Tuning a nanobody against an MPN domain-containing protein from Bacillaceae

The chemical problem at this site is that greasy and charged side chains lie close together. Tryptophan, methionine and leucine offer nonpolar surface, while the lysines, arginines and glutamates around them need water or a suitable partner. A binder has to cover the first group without stranding the second. All structures and binding outcomes here were computed, and none was measured in an assay.

The target sequence: MSKNVYDKIITHCKKELPYEACGLLSGKNGKAETFWPMENIYRSSVSFSMDIEQIRLVFNLIDKRQEDLVGIYHSHPTGEAYPSKGDIAFNNYPDVGHIIVSLSRQTPVVNCFQIIENRIIPISLEIVI

The starting nanobody, of 116 residues: QVQLQESGGGLVQPGGSLRLSCAASGDVSSIEVLGWYRQSPGKQRELVATIDSDGDTEHVYSVKGRFTISRENAKNAWYLQMNSLKPEDTGVYYCHALNSESGWSWGQGTQVTVSS

Here is the predicted structure of the unmutated complex.
């Protein structure tokens, strides 16, 4: 993940407080290079959902850049940077990294996971300048 | 931030025409896609047409051939030309844009009423 993308994710998550923020990340060779902030249509502090038509529009833009979806992120305004039961149960993207941003502390905590069925596999998050 | 303001709505007879405008201000250089949506009485808001930064357009089937989305980069403005209007086109029309820096933004809406 580039430093620029990382900083944009944190800014978006803070801006959406007290609601969960969410979005998509695209790039090449598994590297998150492009930031796609999304609306949380639930407008909830404990759950998120993205509009299917907005997702489709973003996928078209990703394809035009000759990139691939490499990550999905969301924030926990008051929870830990770890997948909730809902995050595990409703994961539609098992093949990409799931970035969870906790804003429960003054300094954001950011962790990345692969969520396959009911398994949570921690992934090292590398920030490239 | 992007601020969007619609204009050009009104009352028109069936078969008539209207041209809606969406004026953008703020960080307009980062707009990746803009869509026109409408909300008819008693229904959910629905997509009508989109245009991206390359100028590629998409229209839903119910308006294809009658409505045309376009943009004027010099004015940071987008348009929806609506021809052959029908009573079922009645509703509030919104512009909605994705800005790559700040996310999605909605306009306030403009009323379109098609009745004899």
């Amino acid at each position: 993940m580039s430093k620029n993308v990382y900083d944009k994710i944190i800014t978006h998550c803070k801006k959406e407080l007290p609601y969960e923020a969410c979005g998509l990340l695209s790039g090449k060779n598994g590297k998150a290079e492009t930031f796609w902030p999304m609306e949380n249509i639930y407008r909830s502090s404990v759950s998120f959902s993205m509009d299917i038509e907005q997702i489709r529009l973003v996928f078209n833009l990703i394809d035009k850049r000759q990139e691939d979806l490499v990550g999905i992120y969301h924030s926990h305004p008051t929870g830990e940077a770890y997948p909730s039961k809902g995050d595990i149960a409703f994961n539609n993207y098992p093949d990409v990294g799931h970035i969870i941003v906790s804003l429960s502390r003054q300094t954001p905590v950011v962790n990345c996971f692969q969520i396959i069925e009911n398994r949570i596999i921690p992934i090292s998050l590398e920030i490239v300048i | 931030q992007v601020q969007l303001q619609e204009s050009g709505g009104g009352l028109v007879q069936p078969g008539g025409s209207l041209r809606l405008s969406c004026a953008a201000s703020g960080d307009v250089s980062s707009i990746e896609v803009l869509g026109w949506y409408r909300q008819s009485p008693g229904k959910q808001r629905e997509l009508v047409a989109t245009i991206d930064s390359d100028g590629d357009t998409e229209h839903v089937y119910s308006v294809k051939g009658r409505f045309t989305i376009s943009r004027e980069n010099a004015k940071n403005a987008w348009y929806l030309q609506m021809n052959s209007l029908k009573p079922e086109d009645t509703g509030v029309y919104y512009c909605h844009a994705l800005n790559s820096e700040s996310g999605w933004s909605w306009g306030q809406g403009t009323q379109v009423t098609v009745s004899s």

Numbering runs sequentially along each chain, with no antibody scheme. At the start, the nanobody's CDR2 faced a target helix carrying R56, L57 and K64, while CDR3 reached the target's strand residue W36 and loop residues M38 and E39. Each step put one mutation into the template, meaning the best design up to that point.

The first step was W104E in CDR3, which basically pushed predicted binding far downward. The tryptophan had rested against the target's M38, E39 and Q54, and with glutamate there was no reliable bound structure. Trading a broad ring for a negative charge near the target's own E39 probably cost packing and added repulsion.

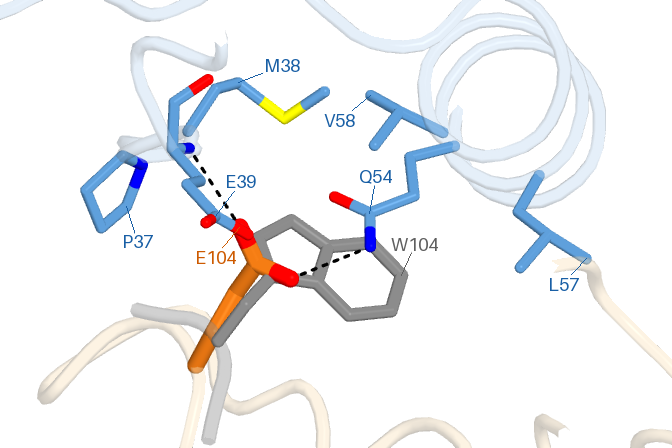
W104E with target residues including M38, E39 and Q54; in the close-ups, the old side chain is gray, the new one orange and the target blue. Here and below, any dashes link polar atoms that lie close in one sampled model; some don't hold up in repeat predictions, and the text doesn't count them.

When D52K was introduced into CDR2, predicted binding was greatly weakened. The aspartate had formed a salt bridge with the target's K64, and the lysine variant could not be placed on the target with confidence. The likely cause was an attraction turned into a repulsion.

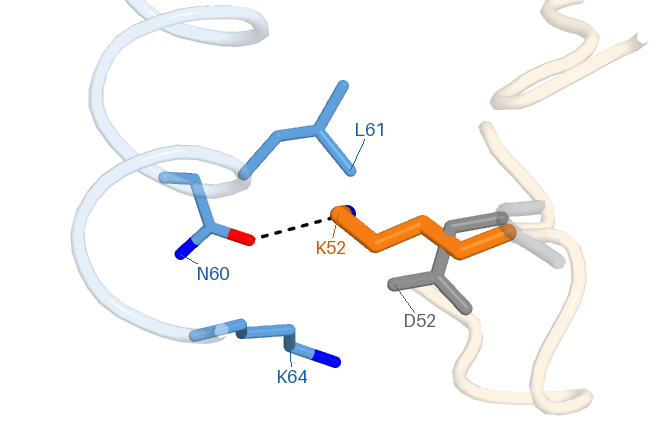
D52K with the target's N60, L61 and K64.

It seemed that S102T, in CDR3, was inconsequential for predicted binding. Serine and threonine both only grazed the target's K15 and P37, so the extra methyl group apparently had little to press against.

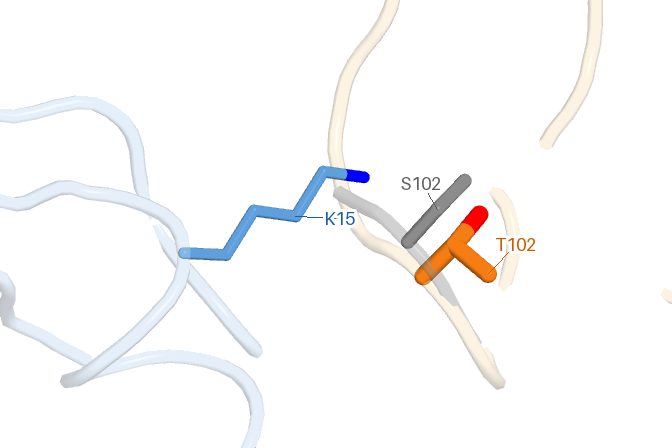
S102T with the target's K15.

For V33L, in CDR1, the computation gave tighter binding. Valine had just brushed the target's L61, whereas leucine packed against L57 on the same helix. One more carbon plausibly gave it the reach to bury nonpolar surface, leucine against leucine. This variant became the template.

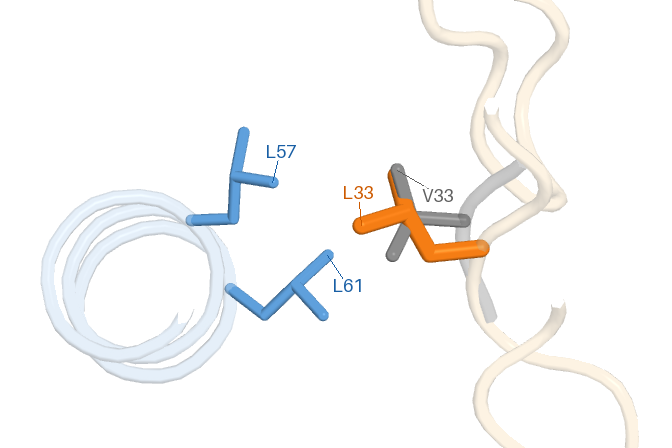
V33L with the target's L57 and L61.

With S100G in CDR3, modelled engagement of the target persisted essentially unchanged. Serine had lightly touched the target's F35 and P37, and glycine made similarly faint contact with K8 and F35. The hydroxyl seemed to contribute little, and the template kept serine.

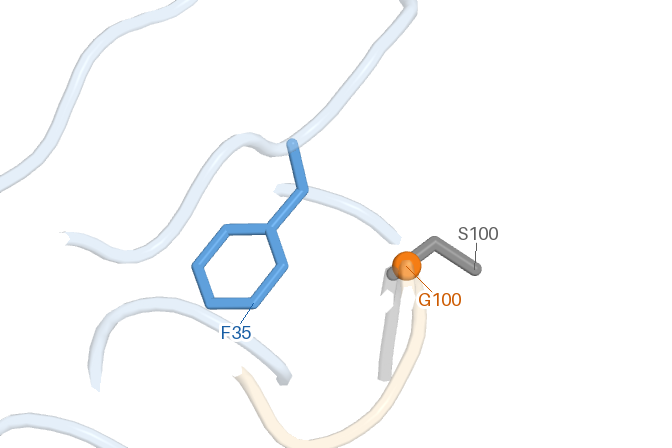
S100G with the target's F35.

According to the prediction, the S100M variant bound better than the template. In place of serine's marginal contacts, methionine lay against the target's W36, and a flexible, sulfur-containing chain is a good partner for an aromatic ring. Elsewhere, the binder's L33 gained packing with the target's L61, while the binder's E32 lost a salt bridge to the target's R65. The added nonpolar contact presumably outweighed that loss, and M100 was carried forward.

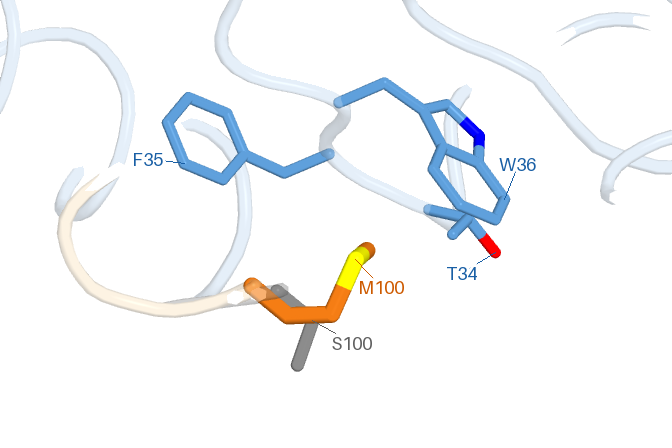
S100M with the target's T34, F35 and W36.

M100E, in the next step, pushed predicted binding downward. Methionine's packing on the target's W36 disappeared, and glutamate only skimmed F35 and P37. The two side chains have similar reach, so the loss of nonpolar character was the likely problem.

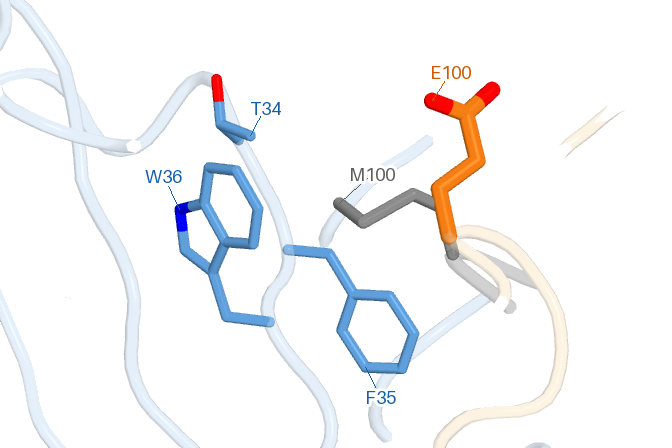
M100E with the target's T34, F35 and W36.

When H96N was introduced into CDR3, predicted binding improved. Histidine had hydrogen bonded to the target's E39 and packed against Q54, while asparagine kept only a light touch on Q54. The binder's L47 also lost its packing with the target's E53. These losses do not explain the gain, but N96 joined L33 and M100 in the template.

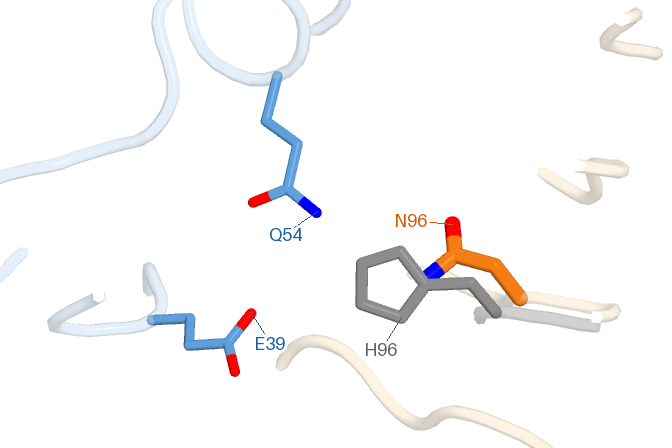
H96N with the target's E39 and Q54.

D54E, in CDR2, appeared to make little difference to predicted binding. Aspartate had formed a salt bridge with the target's K64, and the longer glutamate held no lasting contact. The binder's D52 and D56 also paired with that lysine, which may have made this bridge dispensable. The template kept aspartate.

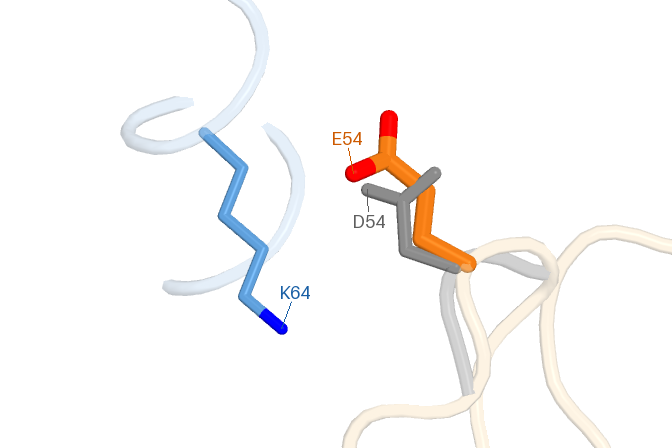
D54E with the target's K64.

The computed result for M100F was weaker binding. Phenylalanine still packed against the target's W36, as methionine had, and added T34, so the contacts alone do not account for the decline. Perhaps a rigid ring fitted less comfortably than a chain that could bend.

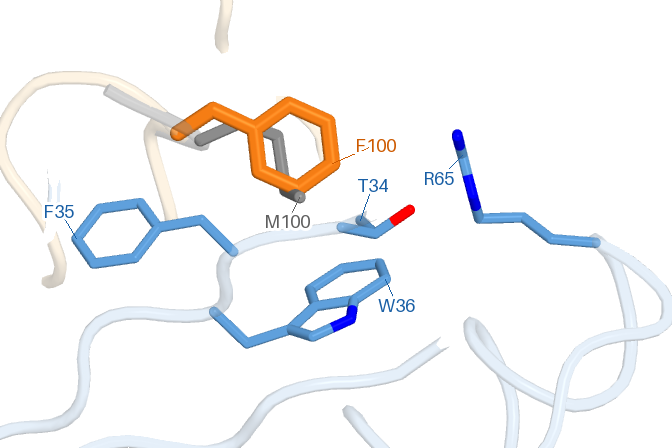
M100F with the target's T34, F35, W36 and R65.

M100E was then tried on the template that now carried N96, and modelled engagement waned. This time glutamate formed a salt bridge with the target's R65, but the packing on W36 was again lost. Ion pairs at a surface compete with water, and this one apparently could not replace methionine's contact.

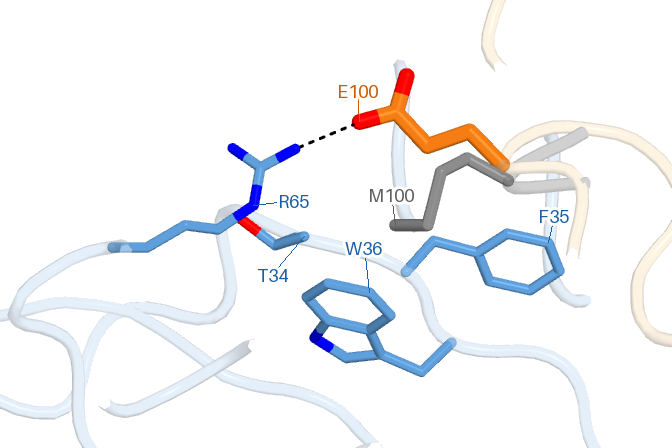
M100E with the target's T34, F35, W36 and R65.

According to the prediction, the W104Y variant bound worse than the template. Tryptophan had packed against the target's M38 and Q54, and tyrosine reached both of these plus E39. Touching the same residues was evidently not enough, perhaps because the smaller ring covered them less fully.

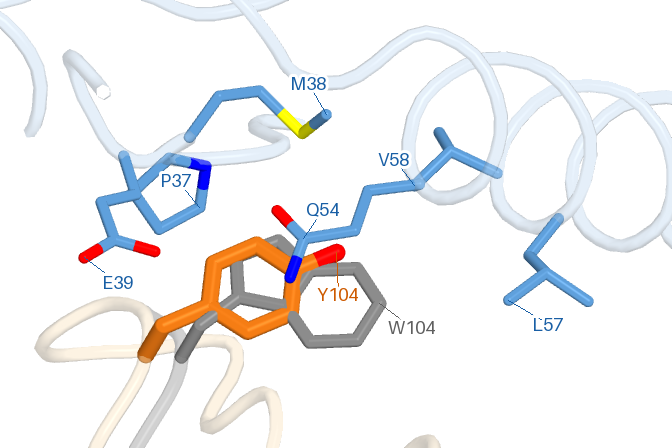
W104Y with target residues including M38, E39 and Q54.

Basically, L98I in CDR3 sent predicted binding far downward. Leucine had packed against the target's W36, whereas isoleucine lost that contact and only grazed L61. Elsewhere, the binder's L47 regained packing with the target's E53, and the binder's E58 came close to that same acid, putting like charges together. The two side chains are isomers, so branching next to the backbone may have spoiled the fit and shifted the nanobody.

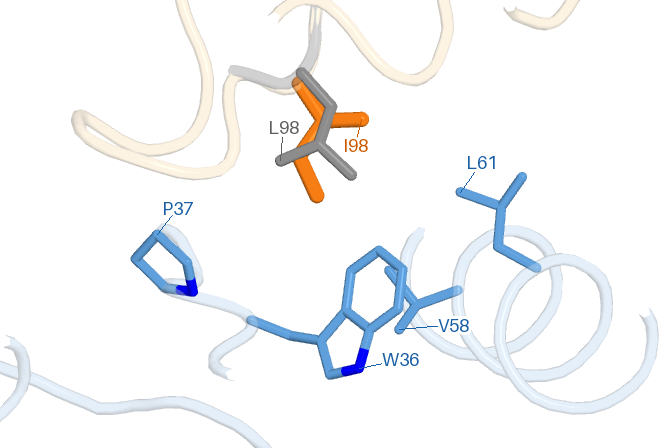
L98I with the target's W36, P37, V58 and L61.

When I31F was introduced into CDR1, predicted binding was left essentially unchanged. Neither side chain made a persistent contact with the target, so the ring seemed to have nothing to work with. The binder's L33 lost its packing on the target's L61, at no evident cost. The template kept isoleucine.

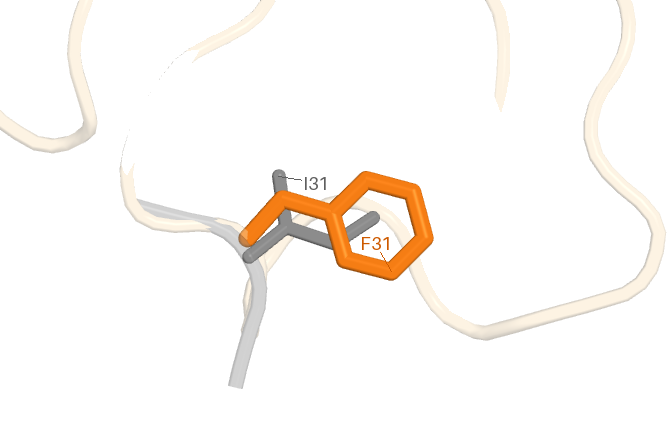
I31F, with no target residue near enough to be drawn.

S102F seemed to be neutral for predicted binding. Like serine and threonine, phenylalanine only brushed the target's K15 and P37. Tolerance of such different sizes suggested a position on the rim of the interface, and serine stayed.

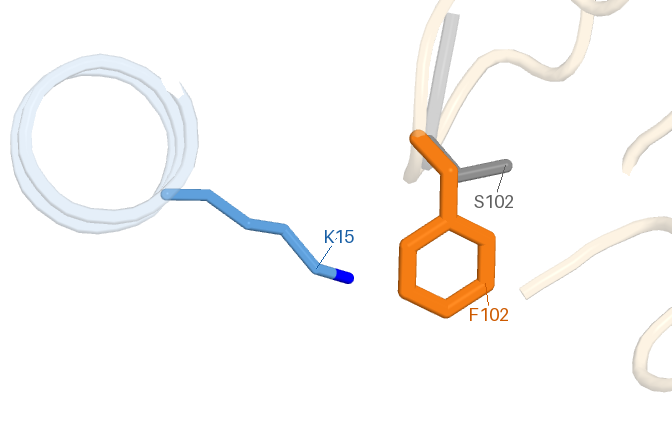
S102F with the target's K15.

For W104L, the computation gave much weaker binding. Leucine packed against the target's E39 and Q54 but lost tryptophan's contact with M38, and the binder's L98 came off the target's W36 as well. Considering glutamate and tyrosine too, this position appeared to need a large aromatic surface, which may also have helped to seat the rest of CDR3.

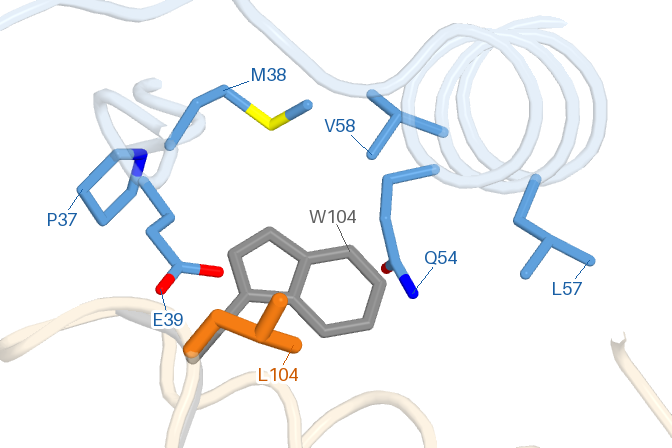
W104L with target residues including M38, E39 and Q54.

The best design overall carried V33L, S100M and H96N. It was predicted to bind far better than the starting nanobody, with a confidently modelled interface.

Its sequence: QVQLQESGGGLVQPGGSLRLSCAASGDVSSIELLGWYRQSPGKQRELVATIDSDGDTEHVYSVKGRFTISRENAKNAWYLQMNSLKPEDTGVYYCNALNMESGWSWGQGTQVTVSS

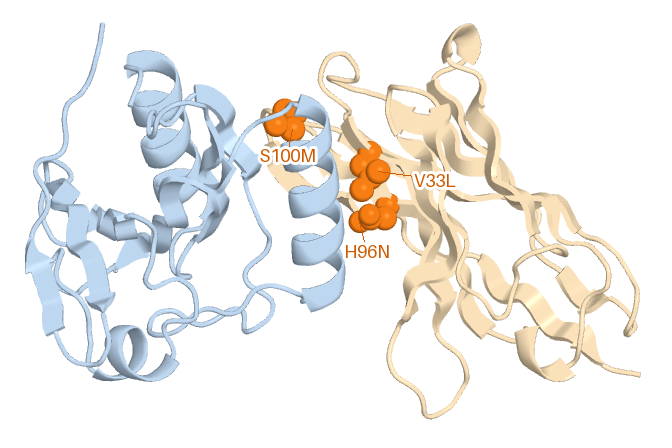
The final complex, with the target in pale blue, the binder in pale orange and the side chains that differ from the start as orange spheres.

For this target, the predictions favored a well-fitted nonpolar core with charged partners around it. In the core, the binder did best with tryptophan at 104 against the target's M38 and Q54, leucine at 98 and methionine at 100 against W36, and leucine at 33 against the helix bearing L57 and L61. Asparagine was preferred to histidine at binder position 96, for reasons the contacts left open.

Around that core, the binder's D52, D54 and D56 paired with the target's K64, although the bridge from D54 appeared expendable. The binder's E58 and E101 paired with the target's R56 and K8, and its Q1 and W106 hydrogen bonded to the target's K15 and E39, but those four contacts were never tested by mutation.

The predictions argued against a positive charge at binder position 52, a smaller side chain at 104, isoleucine at 98, and glutamate or phenylalanine at 100. Extra bulk at 31 or 102 brought no predicted benefit. Hydrophobic side chains appeared to help only where their length and shape matched the target surface.